# Mutating a minibinder against a glycosyltransferase family 2 protein

The target is a glycosyltransferase family 2 protein from Bacillota, possibly a single domain of it.

Target sequence: MVRCLDKQVCRVAVLMSTYNGEKYVESQVRSIAHQVVPSNVQVRVYIRDDGSTDRTLEIVKSLKRQFKDLITIINEPEGNVGVKASFFSLLVSHSINADYYFLSDQDDIWDENKIGIFLSKFDKLSDKKPIGVYSDLWIADKDANSTGKKMSQVSHWKKGAIDFKFLSFDYRVVGCAFAINNAARELFKNNVTVNVIKSVNMHDSFLALLIAASGQLYLIDKPTVFYRQHEGNVIGAIKKKETLVQKVNKAVAVPGQLVHDNVCVGEIIKNEKITVNDGVMPIVSLYRKYYDAGAFHERLSSAIKVYKLMHHRRRWLHLILMIFIHTTEYTTQPWIGSK

Starting binder sequence: MESKYDDEFDEALDILNDDVNDEDSEELEKLLEKYIAFFEKNKLSKEEKRKAEREFAEEFKRIFVKAGEEYGYPGVVLALFNFLSEKFFKNLRR

The two are predicted to dock like this:
């Protein structure tokens, strides 16, 4: 239960991007509409449709009529811009102002207590530093029934705080189980451009990385989302039958993307107005050195130094791929919103 | 090699992305440090550099094959090494 001492209005913005989600968007919006929150909490769902060709937008408009004052439809930018740019537009929108911002996919189900649980966590934390809070998730089937397995179990989450060092080599935060305070939203809004967000792995992982550089991330050790598994999650079942060459090319791209995202953070935090946590600058400087390496032996030298930062991670694949990925020699195509 | 090894390739990548044993990790680190030091200390002709790079690739391949044998996926690991070796040699020519 979120404690409300002074009857202050607490504004919660749920940021949702939709695209051809006619099968799932109604149930997800209803799960948000039915959140159990204290009376001083105002929840608004800001939905930007990314150019759906099915009944998604029709359904959203119907839900807007049904739930008075819950849904605001964001129309800009128009057309299909891709998921990363769509969430970017929501995160930087001047028409969205709240105390806390939750990221939402169109196709999950939220536990009825999710928002309350997150707000209770935020109440114990600073409102002046960038703060991100993330939770565990239930792995769920296409009907949103829990499989009994949690993301923490499937991914073997280690205990402990997630800091910049961890996120510089790995992923943890899943956007649908992630919320940020206004300081974190302002950090993103004031310093990230649409071109940067199109180039990074994903908007949620980059937001988490940026918060780890300048603020703090906290875990709620409870699953709060039923994370639906269906063919649309991976852009169709046929995508699982990739050729060997396609699988290797994807694997090669992963460490290249990690290097790129760290370099992007390094550029952003050159802004002297941004407070930077201890230990961040050596890491981003090393990634920049790797990024700029022109000769093979320079790449090897910087790659093994990055590898040595991985305490318990003897991830041979990661190191090996960093040897072969060199942004200036491997820059064939940018990772433009196509992912 | 299409589709026949899809699931096995994903498993091999996951294993290689997991914690490889300490002895193999130390062997790889020693190899990397050896060649970093070699290139940093010596002024090499183009021929000497190419020879050292080929020797590095062969030692690197040996460590990969050994790991593949330990984890039961030698065919998949060799295919991955051949792909990486092609990219490696292509970039060294530039």
């Amino acid at each position: 239960m979120v404690r409300c001492l002074d009857k202050q209005v607490c504004r919660v913005a749920v940021l949702m991007s939709t695209y051809n989600g006619e099968k799932y968007v109604e149930s997800q919006v209803r799960s948000i509409a039915h959140q159990v929150v204290p009376s001083n909490v105002q929840v608004r769902v800001y939905i930007r449709d990314d150019g759906s060709t099915d009944r998604t937008l029709e359904i959203v408009k119907s839900l807007k009529r049904q739930f008075k004052d819950l849904i605001t439809i964001i129309n800009e930018p128009e057309g299909n811009v891709g998921v990363k740019a769509s969430f970017f537009s929501l995160l930087v929108s001047h028409s969205i102002n709240a105390d806390y911002y939750f990221l939402s996919d169109q196709d999950d189900i939220w536990d009825e207590n999710k928002i309350g649980i997150f707000l209770s966590k935020f109440d114990k934390l600073s409102d002046k530093k960038p703060i991100g809070v993330y939770s565990d998730l239930w792995i769920a089937d296409k009907d949103a029934n829990s499989t009994g397995k949690k993301m923490s179990q499937v991914s073997h989450w280690k205990k402990g705080a997630i800091d910049f060092k961890f996120l510089s080599f790995d992923y943890r935060v899943v956007g649908c189980a992630f919320a940020i305070n206004n300081a974190a939203r302002e950090l993103f809004k004031n310093n990230v451009t649409v071109n940067v967000i199109k180039s990074v792995n994903m908007h949620d992982s980059f937001l988490a990385l940026l918060i780890a550089a300048s603020g703090q991330l906290y875990l709620i050790d409870k699953p709060t989302v039923f994370y639906r598994q269906h063919e649309g999650n991976v852009i169709g079942a046929i995508k699982k039958k990739e050729t060997l060459v396609q699988k290797v090319n994807k694997a090669v791209a992963v460490p290249g993307q990690l290097v790129h995202d760290n370099v992007c953070v390094g550029e952003i935090i050159k802004n002297e107005k941004i407070t930077v946590n201890d230990g961040v600058m050596p890491i981003v400087s090393l990634y920049r050195k790797y990024y700029d390496a022109g000769a093979f032996h320079e790449r090897l030298s910087s790659a093994i130094k990055v590898y040595k930062l991985m305490h318990h991670r003897r991830r041979w694949l990661h190191l090996i791929l960093m040897i072969f990925i060199h942004t200036t020699e491997y820059t064939t195509q940018p990772w433009i919103g196509s992912k | 090699m299409e589709s026949k090894y899809d699931d096995e390739f994903d498993e091999a990548l996951d294993i290689l992305n997991d914690d490889v044993n300490d002895e193999d990790s130390e062997e790889l680190e020693k190899l990397l440090e050896k060649y970093i030091a070699f290139f940093e200390k010596n002024k090499l002709s183009k021929e000497e550099k190419r020879k050292a790079e080929r020797e590095f690739a062969e030692e690197f391949k040996r460590i990969f094959v050994k790991a593949g044998e330990e984890y039961g996926y030698p065919g998949v690991v060799l295919a991955l090494f051949n792909f990486l070796s092609e990219k490696f040699f292509k970039n060294l020519r530039r």

All structures and mutational effects described here come from computation, not from experiment.

## L13→V + D19→E + D24→F + R50→K

Problem: Can L13→V + D19→E + D24→F + R50→K be regarded as beneficial for predicted engagement of the target?

Solution: No, it is predicted to be detrimental, so the starting binder remains the parent sequence, the best design so far. In the parent, L13 rests against target L317 and D24 against target W316, while D19 only grazes target R314 and R50 has no steady partner. The variant has no reliable modelled position on the target. The shorter valine may fall short of target L317, but no mutation can be singled out.

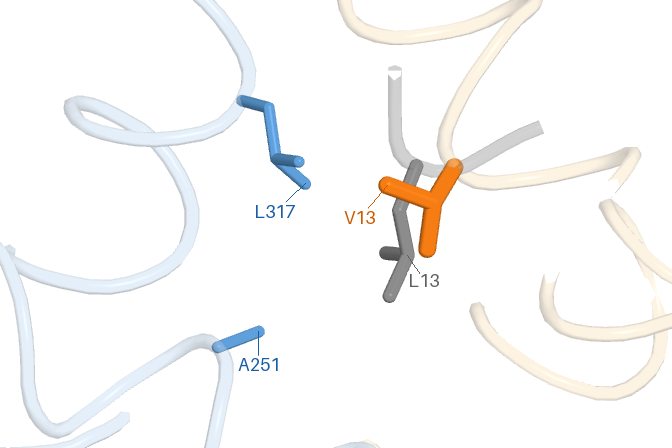
Binder L13→V near target A251 and L317, with the old side chain gray, the new one orange and target residues blue. Throughout, dashed lines are the polar contacts of just the one model drawn; the text follows the consensus of the predictions, so the two can differ.

## F9→L + E33→R + F60→Y + F88→L

Problem: Can I order F9→L + E33→R + F60→Y + F88→L without worrying about losing predicted binding?

Solution: No, binding is expected to drop. The parent's phenylalanines all cover nonpolar groups: F9 meets target L244, K247 and V248, F60 meets target I320 and F324, and F88 meets target F296 and F324. E33 forms a salt bridge with target K308, which arginine would tend to repel. The variant cannot be placed reliably, and lost packing, charge reversal or both could be responsible.

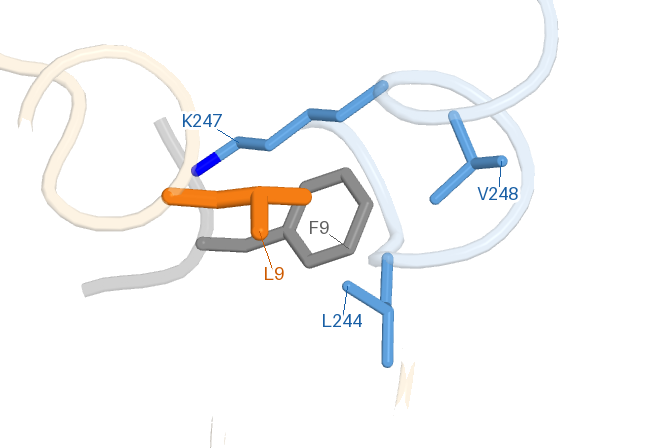
Binder F9→L beside target L244, K247 and V248.

## F83→V

Problem: Which better describes the F83→V variant: a stronger predicted binder than the parent sequence, or a weaker one?

Solution: A weaker one, by prediction. F83, in binder helix 4, lies against target V248, and with valine the placement of the binder becomes uncertain. Valine is also hydrophobic, so the ring's size and shape probably matter.

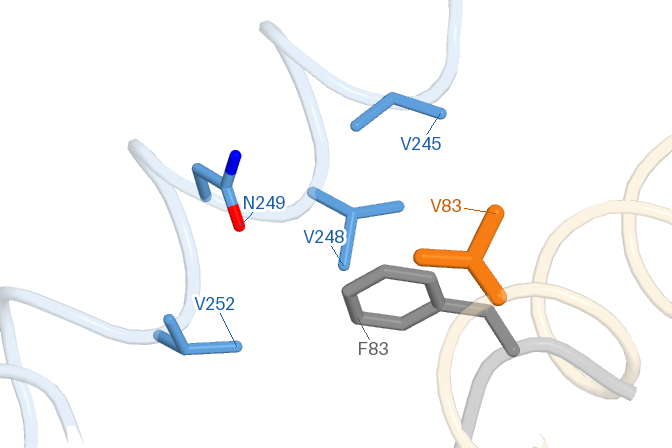
Binder F83→V with target V245, V248, N249 and V252.

## L32→V

Problem: Is L32→V beneficial for predicted engagement of the target?

Solution: Yes, it is predicted to be beneficial, and the variant becomes the parent sequence. In binder helix 2, leucine touches target I304, L319 and I323, whereas valine touches target L300 and I304. Binder F56 also gains target L300, although N17 loses target R315 and L84 loses target F324. The smaller side chain may let the binder settle more comfortably around target L300.

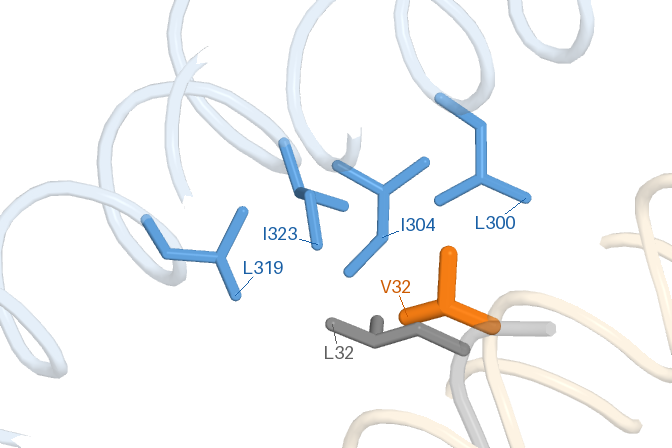
Binder L32→V among target L300, I304, L319 and I323.

## A79→G

Problem: Can I order A79→G without worrying about losing predicted binding?

Solution: Yes, binding is expected to hold steady, though with no gain the mutation is not kept. Neither residue makes steady target contact from this position in helix 4. Elsewhere, binder I63 loses touch with target W316 at no evident cost.

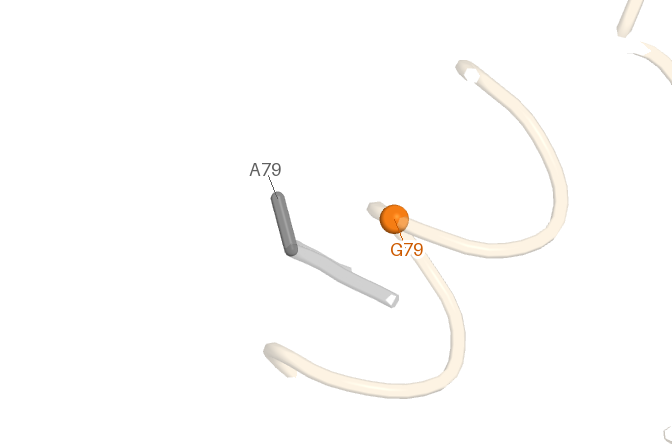
Binder A79→G, with no target residue close enough to draw.

## D10→R + E29→R + F64→Q + F88→H

Problem: Is the D10→R + E29→R + F64→Q + F88→H variant a stronger predicted binder than the parent sequence, or a weaker one?

Solution: A much weaker one, by prediction. In the parent, D10 forms a salt bridge with target K247, and E29 hydrogen-bonds to target Y307. F64 covers target W316 and I320, and F88 covers target F296 and F324. No dependable arrangement emerges for the variant. Reversing two charges and putting polar groups on nonpolar surface could each hurt, but the effects cannot be separated.

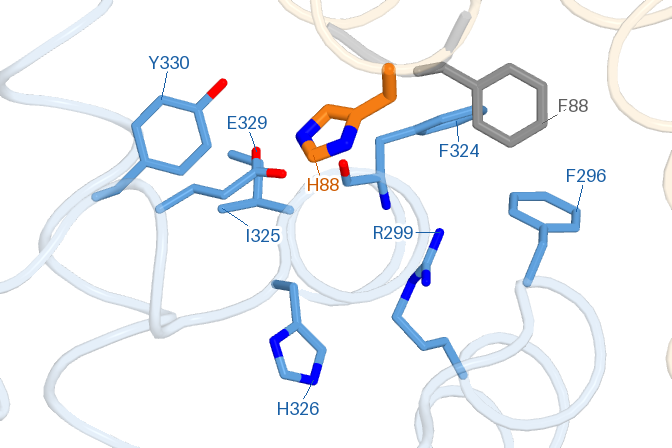
Binder F88→H with nearby target residues including F296, R299 and F324.

## V32→M + F56→Y + A67→M + N91→L

Problem: Can V32→M + F56→Y + A67→M + N91→L be regarded as beneficial for predicted engagement?

Solution: No, it is predicted to be highly detrimental. The parent's V32 fits against target L300 and I304, F56 against target F296, L300, I323 and F324, and A67 against target W316. N91 only brushes the target. The variant's placement is unreliable. Crowding by the methionines or burial of the tyrosine hydroxyl is plausible, though neither is tested alone.

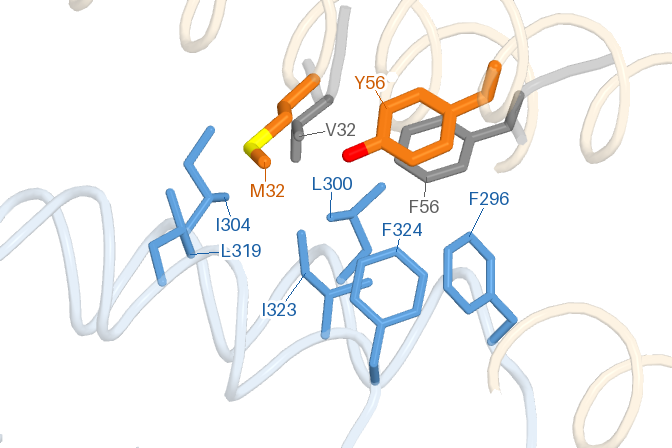
Binder V32→M + F56→Y with target F296, L300, I304, L319, I323 and F324.

## F60→H

Problem: Can I order F60→H without worrying about losing predicted binding?

Solution: No, binding is expected to drop sharply. F60, in helix 3, sits on target I320 and F324, and the histidine variant has no trustworthy modelled complex. Histidine keeps a ring but adds polar nitrogens, which these target side chains cannot hydrogen-bond. The site seems to favor a fully nonpolar ring.

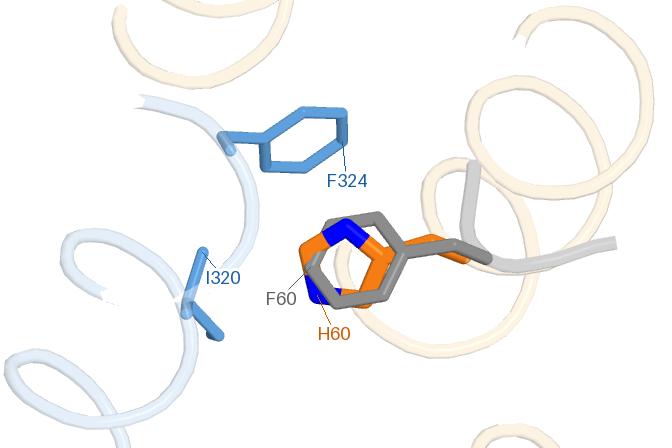
Binder F60→H beside target I320 and F324.

## I36→Y

Problem: Which better describes the I36→Y variant: a stronger predicted binder than the parent sequence, or a weaker one?

Solution: A far weaker one, by prediction. I36, in helix 2, nestles against target L300 and S301. With tyrosine the binder cannot be positioned with confidence, perhaps because the long, rigid side chain does not fit against this target helix.

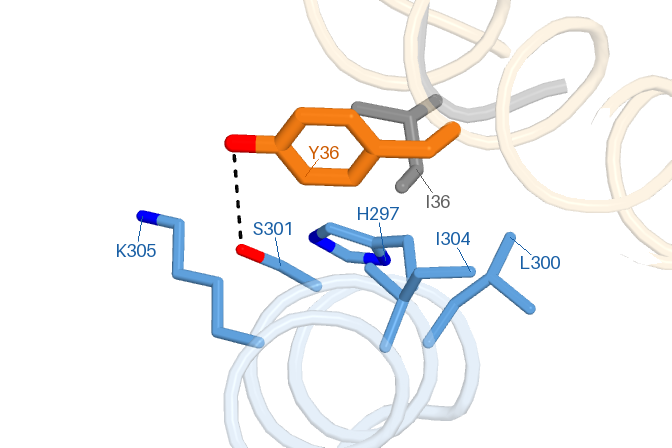
Binder I36→Y near target H297, L300, S301, I304 and K305.

## D18→N + S25→Q + E40→K + N91→E

Problem: Can D18→N + S25→Q + E40→K + N91→E be regarded as beneficial for predicted engagement?

Solution: Yes, it is predicted to be highly beneficial, and all four mutations enter the parent sequence. S25 in helix 2 hardly reaches the target, but the longer Q25 hydrogen-bonds to target Y307 and lies against target R314 and W316. In helix 4, E91 replaces glancing contacts with a salt bridge to target R299 and a hydrogen bond to the backbone of target H326, despite the like charge of target E329 nearby. Position 18 remains marginal, and position 40 has no steady contact.

Elsewhere, binder N17 regains target R315 and hydrogen-bonds to the backbone of target H318. The binder's D24 backbone bonds to target W316, while its D6 backbone loses a bond to target K247. Q25 and E91 look like the main contributors, but neither is tested alone.

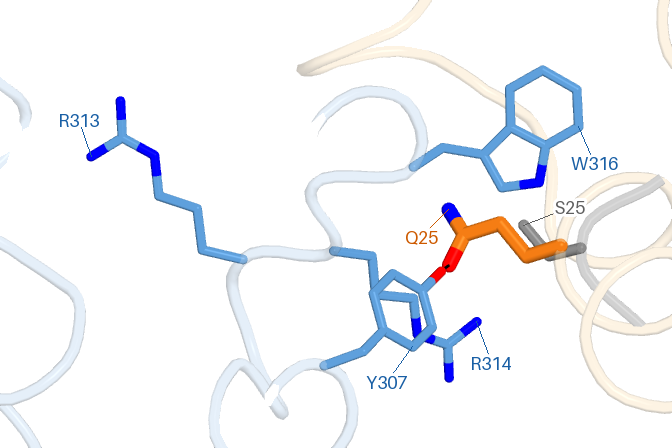
Binder S25→Q with target Y307, R313, R314 and W316.

## F83→V in the new parent sequence

Problem: Can I now order F83→V without worrying about losing predicted binding?

Solution: No, binding is again expected to drop. F83 spans target V245 and V248, while valine reaches only V248. Binder E91 also loses its bond to target H326. Binder L16 gains contact with target L317 and E29 a hydrogen bond to target Y307, but these apparently do not make up for the missing ring.

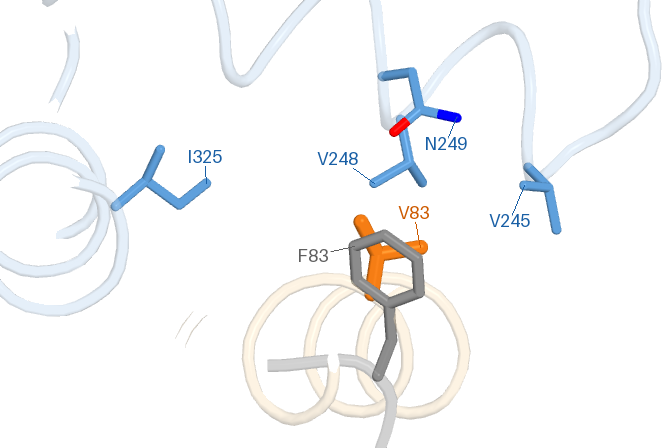
Binder F83→V with target V245, V248, N249 and I325.

## K87→F

Problem: Is the K87→F variant a stronger predicted binder than the parent sequence, or a weaker one?

Solution: A much weaker one, by prediction. K87, in helix 4, packs against target I325 and hydrogen-bonds to target Y330. Phenylalanine merely leans on that tyrosine. The binder also loses E91's salt bridge to target R299, L84's contact with target F324 and N17's bond to target H318. Lysine's flexible stem and polar tip probably suit this mixed surface better than a ring.

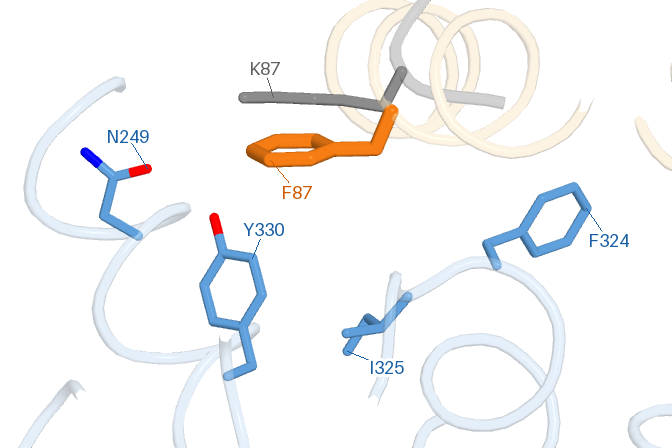
Binder K87→F with target N249, F324, I325 and Y330.

## F83→M

Problem: Is F83→M beneficial for predicted engagement of the target?

Solution: No, it is predicted to be highly detrimental. Methionine keeps no steady contact where phenylalanine covers target V245 and V248. Binder N17 also loses target L317 and H318, and D24 loses its bond to target W316. Together with the valine results, this suggests that hydrophobicity is not enough and that the broad, rigid ring helps seat the binder.

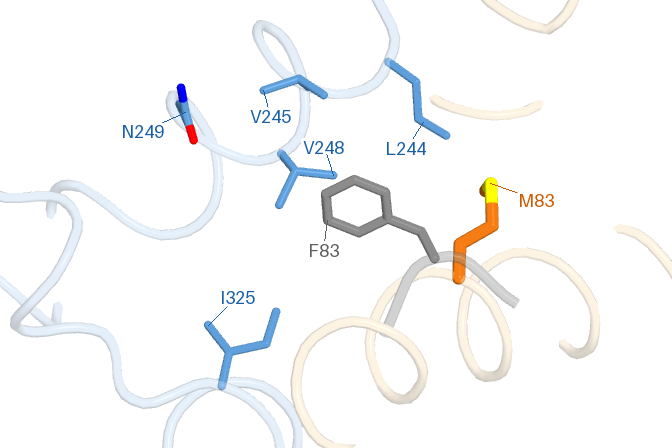
Binder F83→M near target L244, V245, V248, N249 and I325.

## E53→K

Problem: Can I order E53→K without worrying about losing predicted binding?

Solution: No, binding is expected to fall steeply. Both side chains touch target F296 from helix 3, and binder K40 even gains target H297. However, binder L16, N17 and D24 lose hydrogen bonds to target L317, H318 and W316, respectively. The local contacts do not explain these distant losses, though added positive charge may be unwelcome on a target face rich in lysine and arginine.

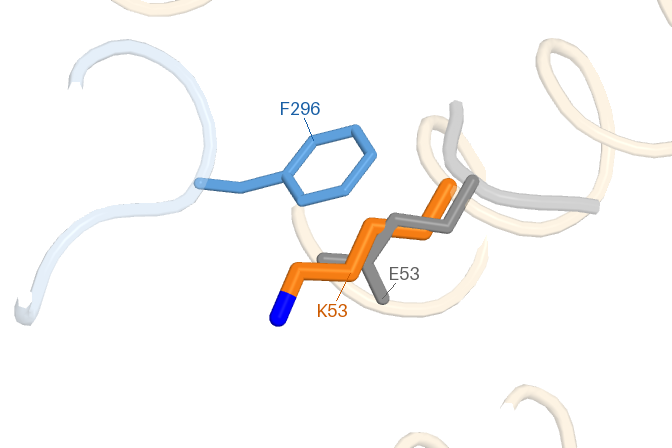
Binder E53→K beside target F296.

## I15→V

Problem: Which better describes the I15→V variant: a stronger predicted binder than the parent sequence, or a weaker one?

Solution: Neither; it is predicted to bind equivalently, and the parent is kept. This helix 1 position has no steady target contact with either residue, which probably explains why it tolerates the trimming.

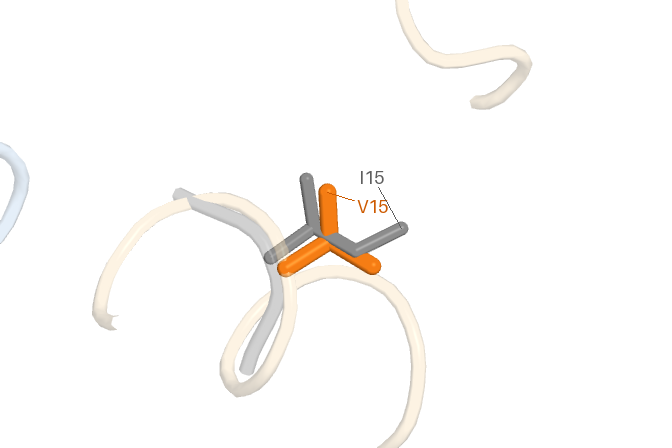
Binder I15→V, with no target residue within drawing range.

## D24→M

Problem: Can D24→M be regarded as beneficial for predicted engagement?

Solution: No, it is predicted to be highly detrimental. In helix 2, the backbone hydrogen bond from D24 to target W316 gives way to methionine packing on that tryptophan. Binder F81 gains target F324, but N17 loses its bond to target H318, Q25 loses target R314 and L80 loses target V248. Because the lost D24 bond involves its backbone, aspartate probably helps indirectly, perhaps by supporting the local conformation.

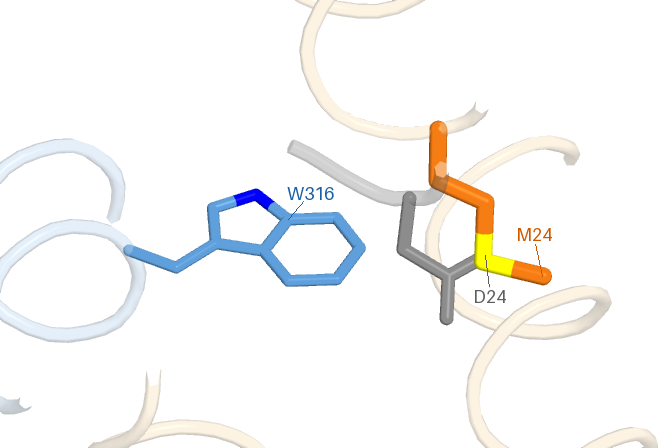
Binder D24→M beside target W316.

## What this target wants from a binder

The best design carries D18→N + S25→Q + L32→V + E40→K + N91→E. It has a confidently modelled interface and is predicted to bind far better than the starting binder.

Final binder sequence: MESKYDDEFDEALDILNNDVNDEDQEELEKLVEKYIAFFKKNKLSKEEKRKAEREFAEEFKRIFVKAGEEYGYPGVVLALFNFLSEKFFKELRR

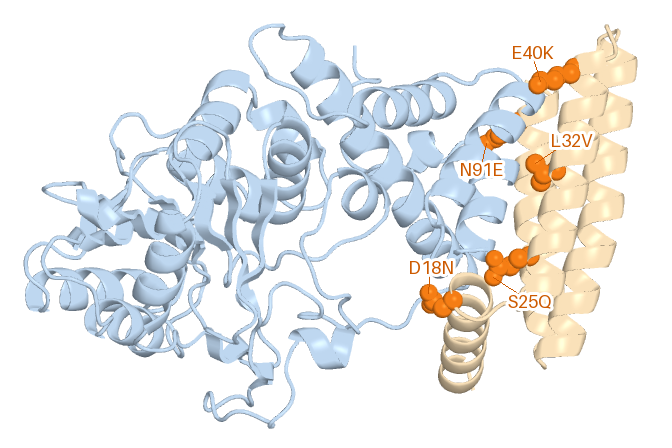
The final complex, with the target pale blue, the binder pale orange and side chains that differ from the start shown as orange spheres.

The predictions favor a nonpolar center. Binder F56, F60, F64 and F88 together cover target F296, L300, W316, I320, I323 and F324, while F83 covers target V245 and V248. Single mutations support phenylalanine at positions 60 and 83, whereas the other rings are changed only in combinations. Against target L300 and I304, compact branched side chains are favored: valine at binder position 32 and isoleucine at 36.

Around this center, the predictions favor matched polar groups. Binder D10, D22, E33 and E91 pair with target K247, R314, K308 and R299, respectively. Binder Q25 and K87 hydrogen-bond to target Y307 and Y330, while L16, N17 and D24 hold the target's W316–H318 stretch.

They disfavor a polar ring at binder position 60, a bulky ring at 36, valine or methionine at 83, a positive charge at 53, and hydrophobic replacements for D24 or K87. Small trims at the noncontacting positions 15 and 79 make little predicted difference.